# Side chain by side chain: a nanobody against an SH3 domain-containing protein

The target is an SH3 domain-containing protein from Oscillatoriales, possibly a single domain of it.

Target sequence: MPQPKIYPHIIPAILAAYTILSSAALANQPPPPDAKGRFYNIDWPTWRVVDRDPRGLNCRRGPGINHSIVTRLRLMTLLTPVTPRRLEVDKDGDPWMEVRLSNGGSCFISANTWYVMPSWEEQGRR

Starting nanobody, numbered sequentially along the chain: QVQLVESGGGLVQVGGSLRLSCVVSGSVTGFLLMGWYRQAPGKRREMVADIYRNGLTMYAGSVKGRFTISRDNAKKTSYLQMNNVKPEDTGVYYCRLFYLGDYWGQGTQVTVSS

Computed backbone of the complex, before any changes:
């Protein structure tokens, strides 16, 4: 770890730089959910299915349960949001994120901590 | 202010056991994910184990069957039980908490010796 340069007049700035560097180091921090577990910010490269439903997590053609199911995603599947990241809000105000499928298609999942969590694990070869 | 304090690191012989603890302090009313990560010198930090609010656990393939993660929500604590340790388990172990943000401890050294 290289020694940081110490500037005499920036001791508060060193703490602020640690706070800013903590914020900048925490720029690799996944976006937080709201108190109801909803993710209205999905700016994170990798997500993981955490839905314990043995039938899998429904992934749909559009945002909301009123859209047809494209596929079901198994527990622990790593997901990549489409590029650019697409978050849609359904008629109940709940967020849905569009994710890539291995076959080249895409579909929407509920962006909620009950179903999906951000992951530090990289998809594919890094 | 949320702080994570690891304990239980140290020197352990190959084939031995060690238990790491991580206590969360501060105003935290829910833990979506608690986890343990490790970093050996010159390597990237890697996931060791995660435990989710819903009780789901996940392990790296290299530790599955040897390590066990658990959590005690009342004590705001996660544990990593490390059994049958190997030289490749040597590294700095970091506690992780995901709760309205992502938080990391300062790390605790685990050294496996023969």
């Amino acid at each position: 770890m290289p020694q940081p340069k110490i500037y005499p007049h920036i001791i508060p700035a060193i703490l602020a730089a640690y706070t800013i560097l903590s914020s900048a180091a925490l720029a690799n921090q996944p976006p937080p959910p709201d108190a109801k577990g909803r993710f209205y910010n999905i700016d994170w490269p990798t997500w993981r299915v955490v839905d314990r439903d043995p039938r899998g997590l429904n992934c749909r053609r559009g945002p909301g349960i009123n859209h047809s199911i494209v596929t079901r995603l198994r527990l622990m599947t790593l997901l990549t949001p489409v590029t650019p990241r697409r978050l849609e809000v359904d008629k109940d105000g709940d967020p849905w994120m569009e994710v890539r499928l291995s076959n080249g298609g895409s579909c929407f999942i509920s962006a909620n901590t009950w179903y999906v969590m951000p992951s530090w694990e990289e998809q594919g070869r890094r | 202010q949320v702080q994570l304090v690891e304990s239980g690191g140290g020197l352990v012989q190959v084939g031995g056991s060690l238990r790491l603890s991580c206590v969360v302090s501060g105003s935290v009313t829910g833990f979506l994910l608690m986890g343990w990560y490790r970093q050996a010198p010159g390597k990237r930090r890697e996931m060791v184990a995660d435990i989710y609010r819903n009780g789901l656990t996940m392990y790296a393939g290299s530790v599955k069957g040897r390590f066990t993660i658990s959590r005690d929500n009342a004590k705001k604590t996660s544990y990593l039980q490390m059994n049958n340790v190997k030289p490749e388990d040597t590294g700095v172990y970091y506690c992780r908490l995901f709760y309205l943000g992502d938080y990391w401890g300062q790390g605790t050294q685990v050294t496996v010796s023969s």

Every structure and binding outcome here is a computed prediction, and none comes from an experiment.

## Trial 1: What does R53Q do in CDR2?

Result: The variant is expected to be a stronger binder than the start, and becomes the running best.

The binder's R53 donates a hydrogen bond to target T113, whereas the shorter, neutral glutamine only grazes that residue. The contacts do not explain the gain, but the bond appears dispensable.

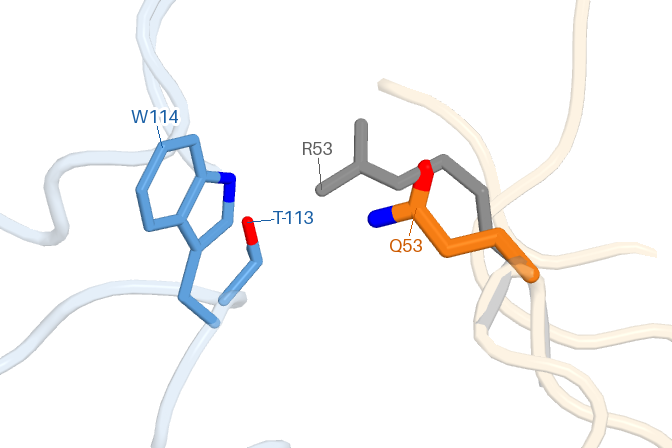
R53Q beside target T113 and W114, with the old side chain in gray, the new one in orange and target residues in blue. Only one of the repeated predictions is pictured each time, with dashes for its possible hydrogen bonds; the description keeps to bonds found in a majority of the models.

## Trial 2: How does L56Y fare in CDR2?

Result: Predicted affinity is much lower, and the running best keeps its leucine.

The binder's L56 rests against target L75 and M76, a natural hydrophobic pairing. With tyrosine, the model cannot place the binder reliably. This patch may suit a compact, nonpolar side chain better than a long ring with a polar tip.

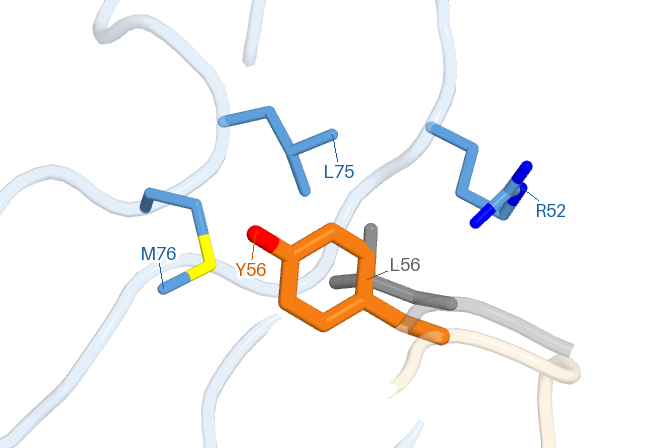
L56Y with target R52, L75 and M76.

## Trial 3: What happens with M58W?

Result: Predicted binding is essentially unchanged, so M58 stays.

Methionine and tryptophan at this CDR2 position both lie against target R48 and M76. Nearby, the backbone of binder N54 gains a hydrogen bond to target R52. The site seems to have room for a large ring without rewarding it.

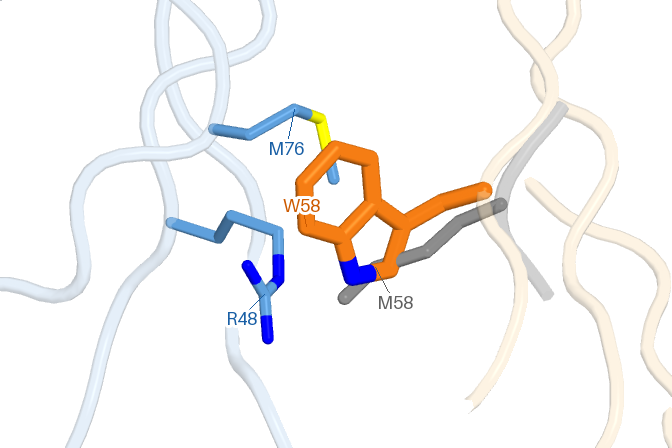
M58W with target R48 and M76.

## Trial 4: How does histidine compare with tyrosine in Y52H?

Result: The two are expected to bind about equally well, and the running best stands.

In CDR2, the binder's Y52 covers target V50 and M117. Histidine keeps that packing and adds a hydrogen bond to the backbone of target T113, while binder D102 loses touch with target P30. A flat ring against the hydrophobic pair may be what matters, and either residue supplies one.

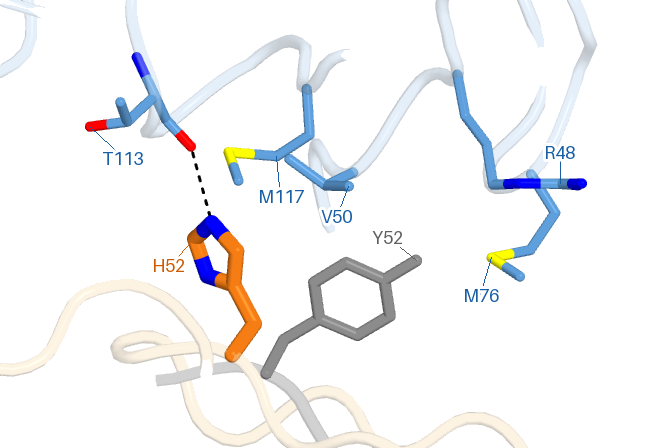
Y52H among target R48, V50, M76, T113 and M117.

## Trial 5: What does D102E do in CDR3?

Result: This is a predicted loss, and the change is dropped.

The binder's D102 sits against target P30. Glutamate, longer by one carbon, instead packs and hydrogen-bonds with target W120, and its backbone bonds to target Q29. Meanwhile, the binder's framework residue Y37 loses its contact with W120. The new interactions apparently do not make up for the packing they replace.

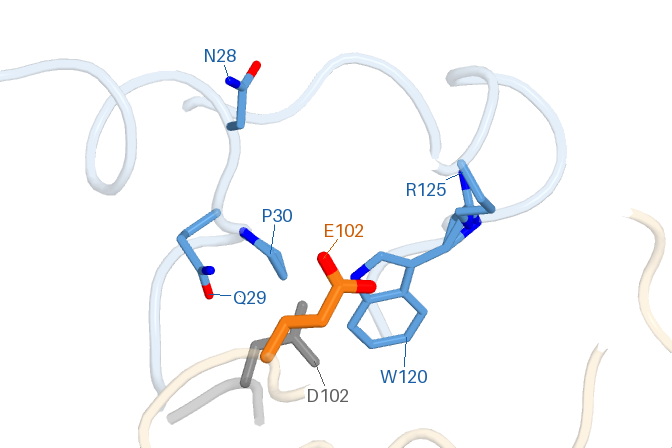
D102E with target N28, Q29, P30, W120 and R125.

## Trial 6: What comes of L32Y in CDR1?

Result: A large predicted gain makes this the running best, now carrying R53Q+L32Y.

The binder's leucine touches target P33, T113 and M117. Tyrosine keeps those contacts, reaches target G37, and hydrogen-bonds to the backbone of D34, A35 and G37 in the same target loop. Elsewhere, binder L100 settles against target A35, and the backbone of binder N54 bonds to target R52.

Tyrosine probably fits because it does both jobs this spot offers. Its ring continues the hydrophobic packing, while its hydroxyl can donate and accept hydrogen bonds at the loop's backbone.

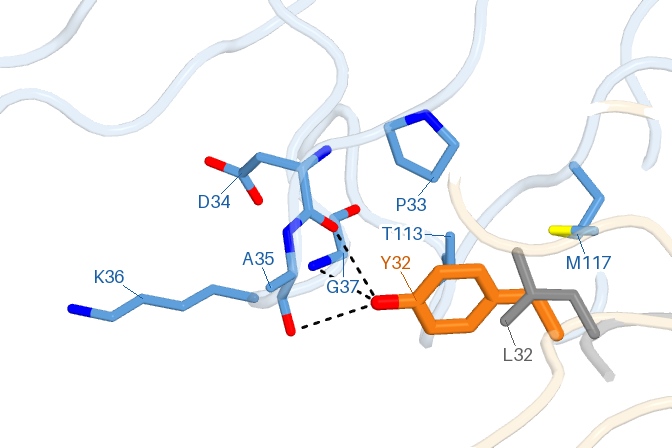
L32Y with target P33, D34, A35, K36, G37, T113 and M117.

## Trial 7: What is the effect of R96G in CDR3?

Result: The variant is expected to be a far weaker binder, so R96 remains.

The binder's arginine lies against target W120, the kind of aromatic surface that suits its long chain and flat, charged tip. With glycine, no dependable binding arrangement emerges. Removing the side chain takes away that packing and may also loosen CDR3.

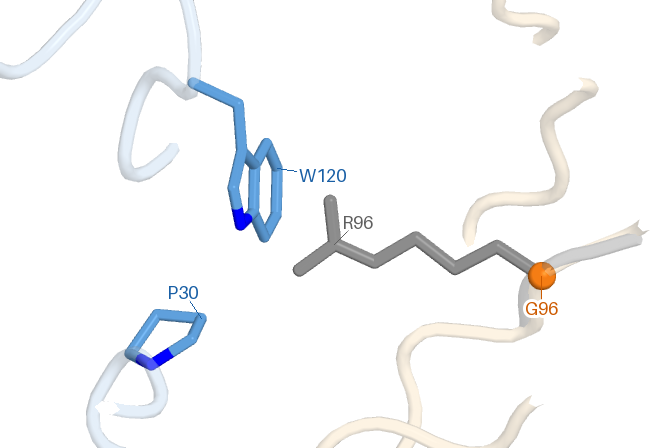
R96G near target P30 and W120, with the variant laid onto the earlier design's pose.

## Trial 8: How does N54W play out in CDR2?

Result: Predicted affinity falls sharply, and the running best is unchanged.

The binder's N54 hydrogen-bonds to the backbone of target V50, and both packs against target R52 and bonds to it through its own backbone. Tryptophan touches both residues but makes neither bond, and the binder shifts on the target. Over in CDR1, Y32 loses its packing on target P33 and its bonds to D34 and A35. Bulk at this small polar site seems to disturb the fit well beyond the change itself.

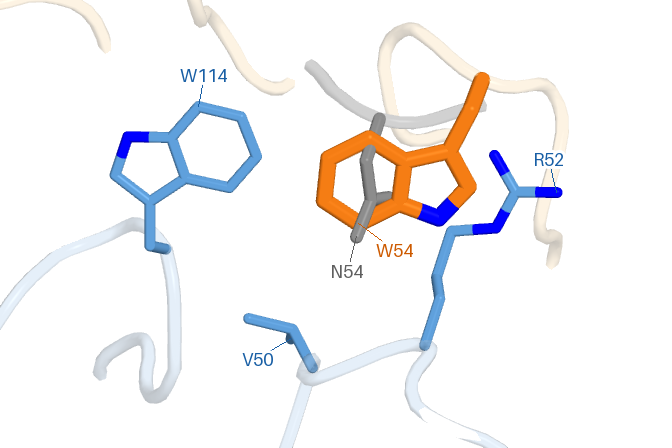
N54W with target V50, R52 and W114.

## Trial 9: Does the shape of a side chain matter in L33I?

Result: Swapping leucine for its isomer brings a large predicted loss, so L33 is kept.

Both versions of this CDR1 residue touch target M117. The difference shows up next door, where binder Y32 loses its bonds to the backbone of target D34, A35 and G37. Isoleucine branches closer to the main chain, which may nudge CDR1 enough to misalign the tyrosine.

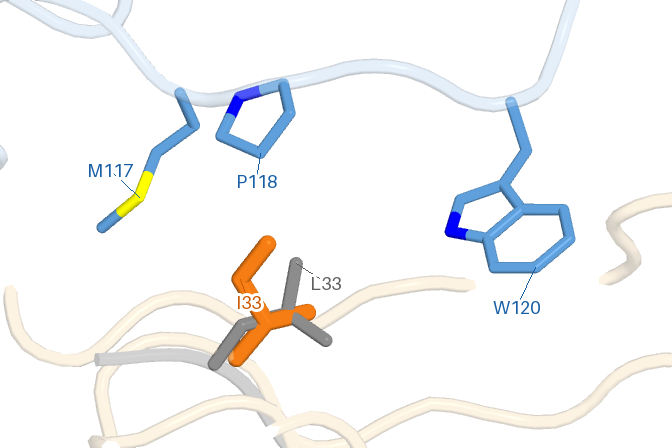
L33I with target M117, P118 and W120.

## Trial 10: What does L100Y do in CDR3?

Result: Binding is predicted to be much weaker, and the change is set aside.

The binder's L100 leans on target D34 and A35. Tyrosine does too, and adds a hydrogen bond to the A35 backbone, but binder Y32 loses its own bonds to D34, A35 and G37. The two tyrosines may be competing for the same loop, so a bond gained locally costs a more valuable network.

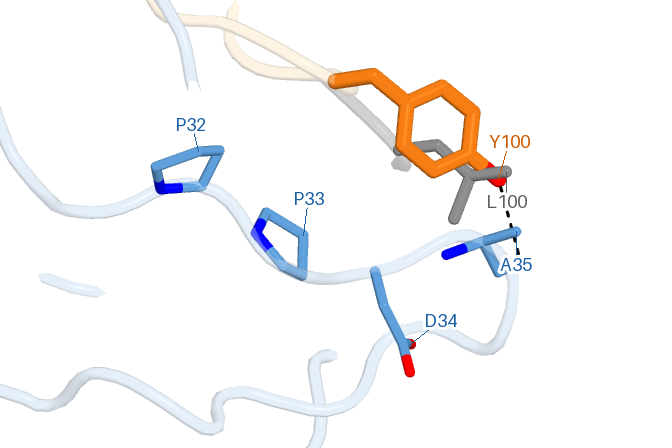
L100Y with target P32, P33, D34 and A35.

## Trial 11: What does an added hydroxyl do in F98Y?

Result: Predicted affinity is lower, so the running best retains F98.

This CDR3 phenylalanine nestles among target P30, P32, P33, F39, M117, P118 and W120. Tyrosine keeps all of that and hydrogen-bonds to the backbone of target P31, so lost contacts cannot explain the result. Possibly, moving a hydroxyl out of water into such nonpolar surroundings costs more than the bond repays.

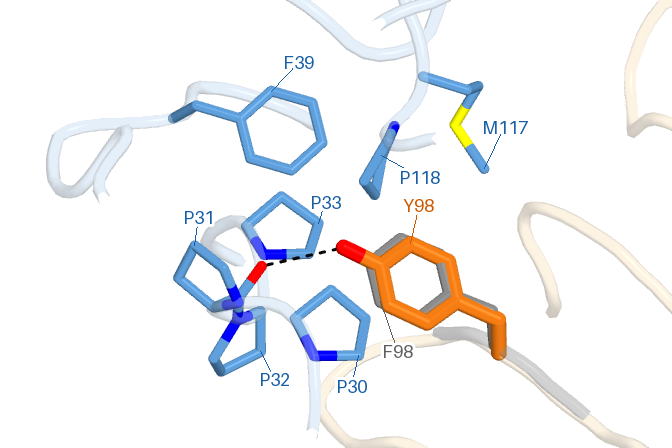
F98Y among target P30, P31, P32, P33, F39, M117 and P118, with the old binder laid onto the new pose.

## Trial 12: How does a negative charge fare in L56E?

Result: The variant is expected to bind far more weakly, and L56 stays.

In the running best, this CDR2 leucine contacts target V50, L75 and M76. With glutamate, the prediction fails to settle on a convincing complex. A carboxylate is a poor partner for these greasy side chains. Together with L56Y, this suggests the site wants both modest size and nonpolar character.

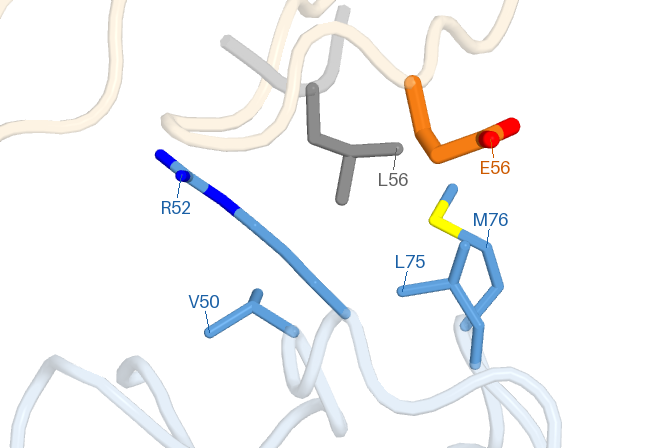
L56E with target V50, R52, L75 and M76.

## Trial 13: What happens when Q53R brings back the original arginine?

Result: Predicted affinity holds about level, and Q53 is carried forward.

The binder's glutamine only brushes target T113 and W114. Arginine packs against both and restores the hydrogen bond to T113, while binder F98 loses contact with target P32. Glutamine's earlier advantage does not reappear with Y32 in place, so the preference may depend on the rest of the binder. In neither setting does arginine's bond bring a predicted gain.

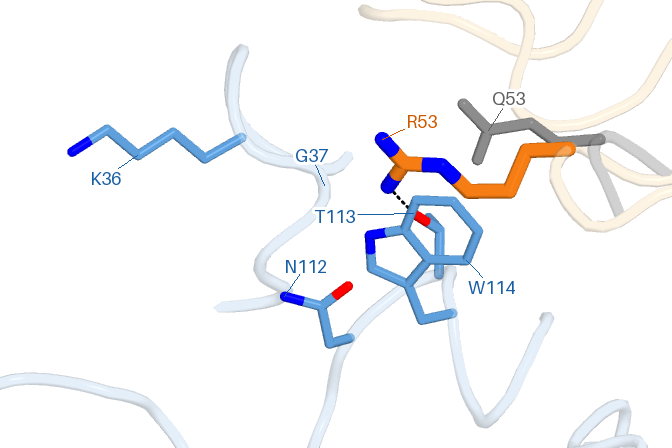
Q53R with target K36, G37, N112, T113 and W114.

## Trial 14: What does a side chain at the CDR3 glycine do in G101L?

Result: The outcome is a predicted loss, and the glycine stays.

The binder's G101 just skims target P32, and leucine finds no consistent partner on the target. The contacts say little about the cause. Glycine may allow a backbone bend in CDR3 that leucine adopts less easily.

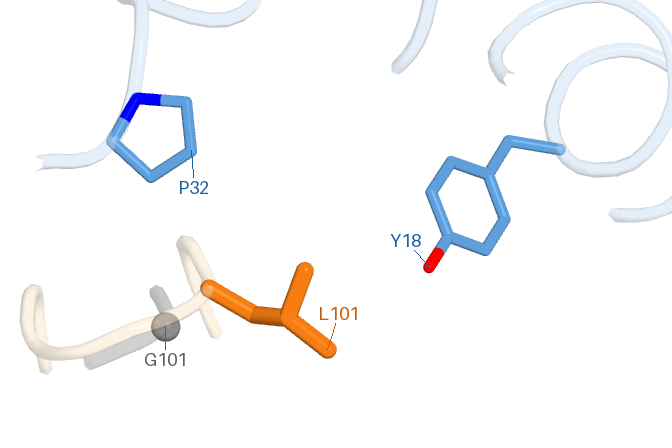
G101L with target Y18 and P32.

## Trial 15: How does Y52R fare in CDR2?

Result: Predicted binding is far weaker, leaving the running best as it is.

The binder's Y52 lies over target V50 and M117, and with arginine in its place the model finds no trustworthy docking. Since histidine is tolerated here, the site seems to accept a polar ring but not a long, charged chain. The nearby positive charge of target R48 may add to the mismatch.

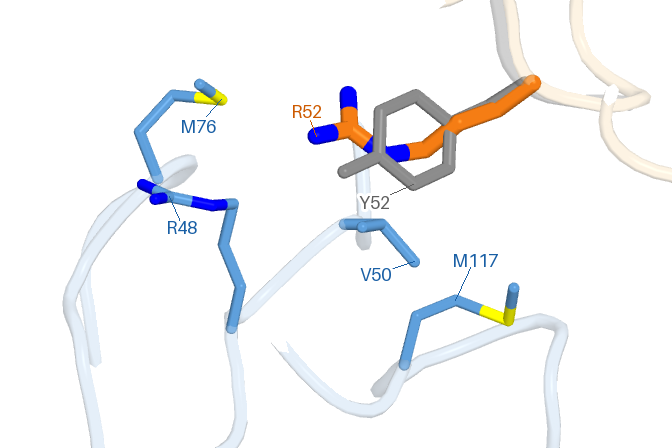
Y52R near target R48, V50, M76 and M117, with the variant laid onto the earlier design's pose.

## Trial 16: What does a ring do in L33Y?

Result: There is no clear change in predicted affinity, so L33 remains.

Tyrosine keeps the leucine's contact with target M117 and extends to target W120, while binder M47 picks up a contact with target R125. Unlike isoleucine, it leaves the bonds of binder Y32 intact. This fits the idea that branching near the backbone matters more than size at this CDR1 position.

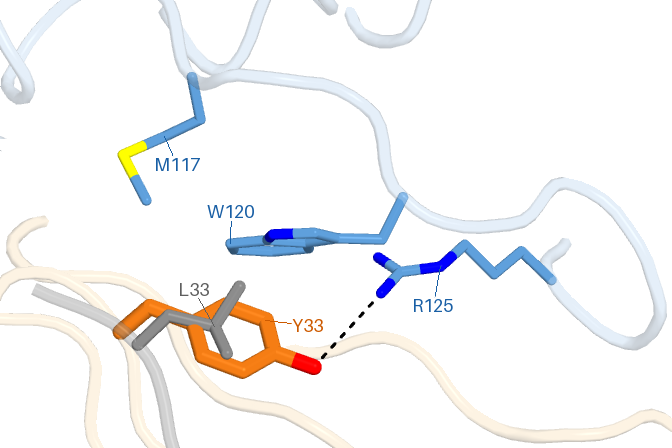
L33Y with target M117, W120 and R125.

## Trial 17: What follows from Y32M in CDR1?

Result: Predicted affinity drops steeply, and the running best keeps Y32.

Methionine still touches target P33 and T113, but loses the tyrosine's contacts with G37 and M117 and all its bonds to the target's backbone. Like the original leucine, it offers a hydrophobic surface with neither ring nor hydroxyl, which appears to be too little here.

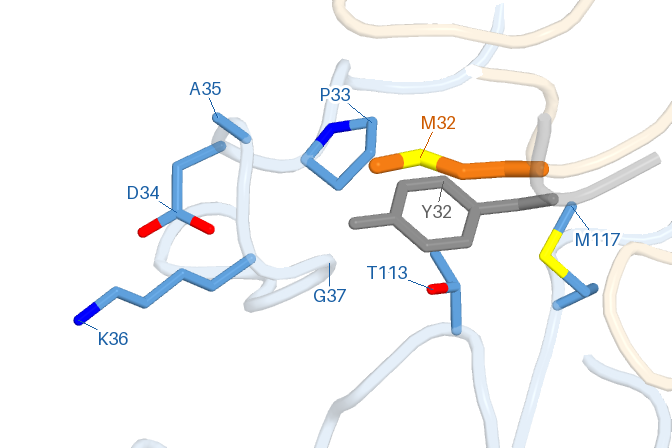
Y32M with target P33, D34, A35, K36, G37, T113 and M117.

## The overall best design

The best design is R53Q+L32Y. It has a confidently modelled interface and is expected to be a much stronger binder than the start, with L32Y providing the larger step.

Final sequence: QVQLVESGGGLVQVGGSLRLSCVVSGSVTGFYLMGWYRQAPGKRREMVADIYQNGLTMYAGSVKGRFTISRDNAKKTSYLQMNNVKPEDTGVYYCRLFYLGDYWGQGTQVTVSS

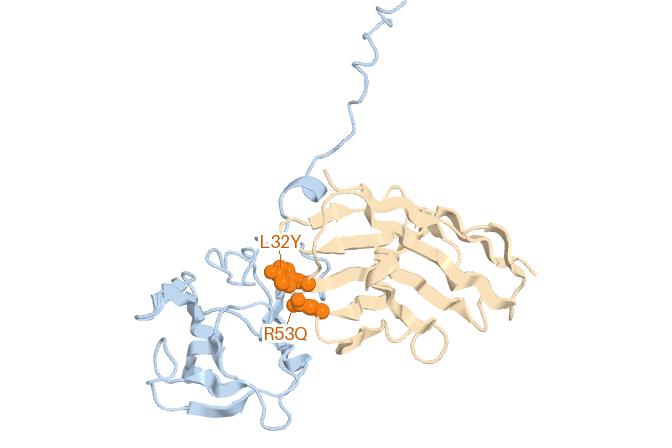
The whole final complex, with the target in pale blue, the binder in pale orange and the side chains that differ from the start as orange spheres.

## What this target wants from a binder

The predictions favor a tyrosine at binder position 32, packing against target P33, T113 and M117 while bonding to the backbone of D34, A35 and G37. That arrangement looks easy to upset: L33I, N54W and L100Y each break some or all of those bonds, and each brings a large predicted loss.

In CDR2, they favor a ring at 52 over target V50 and M117, a small hydrogen-bonding asparagine at 54, and leucine at 56 against target V50, L75 and M76. In CDR3, they favor arginine at 96 on target W120, phenylalanine at 98 in the proline-rich hollow, leucine at 100, glycine at 101 and aspartate at 102. There is more freedom at binder positions 33 (leucine or tyrosine), 53 (glutamine or arginine, once Y32 is present) and 58 (methionine or tryptophan).

They argue against long charged side chains at binder positions 52 and 56, large rings at 54, 56 and 100, branching near the backbone at 33, and removing the side chain at 96. An extra hydrogen bond is not enough on its own: the predictions reward new bonds to this target where they build on existing packing and draw in the loop around D34 to G37 without displacing a neighbor.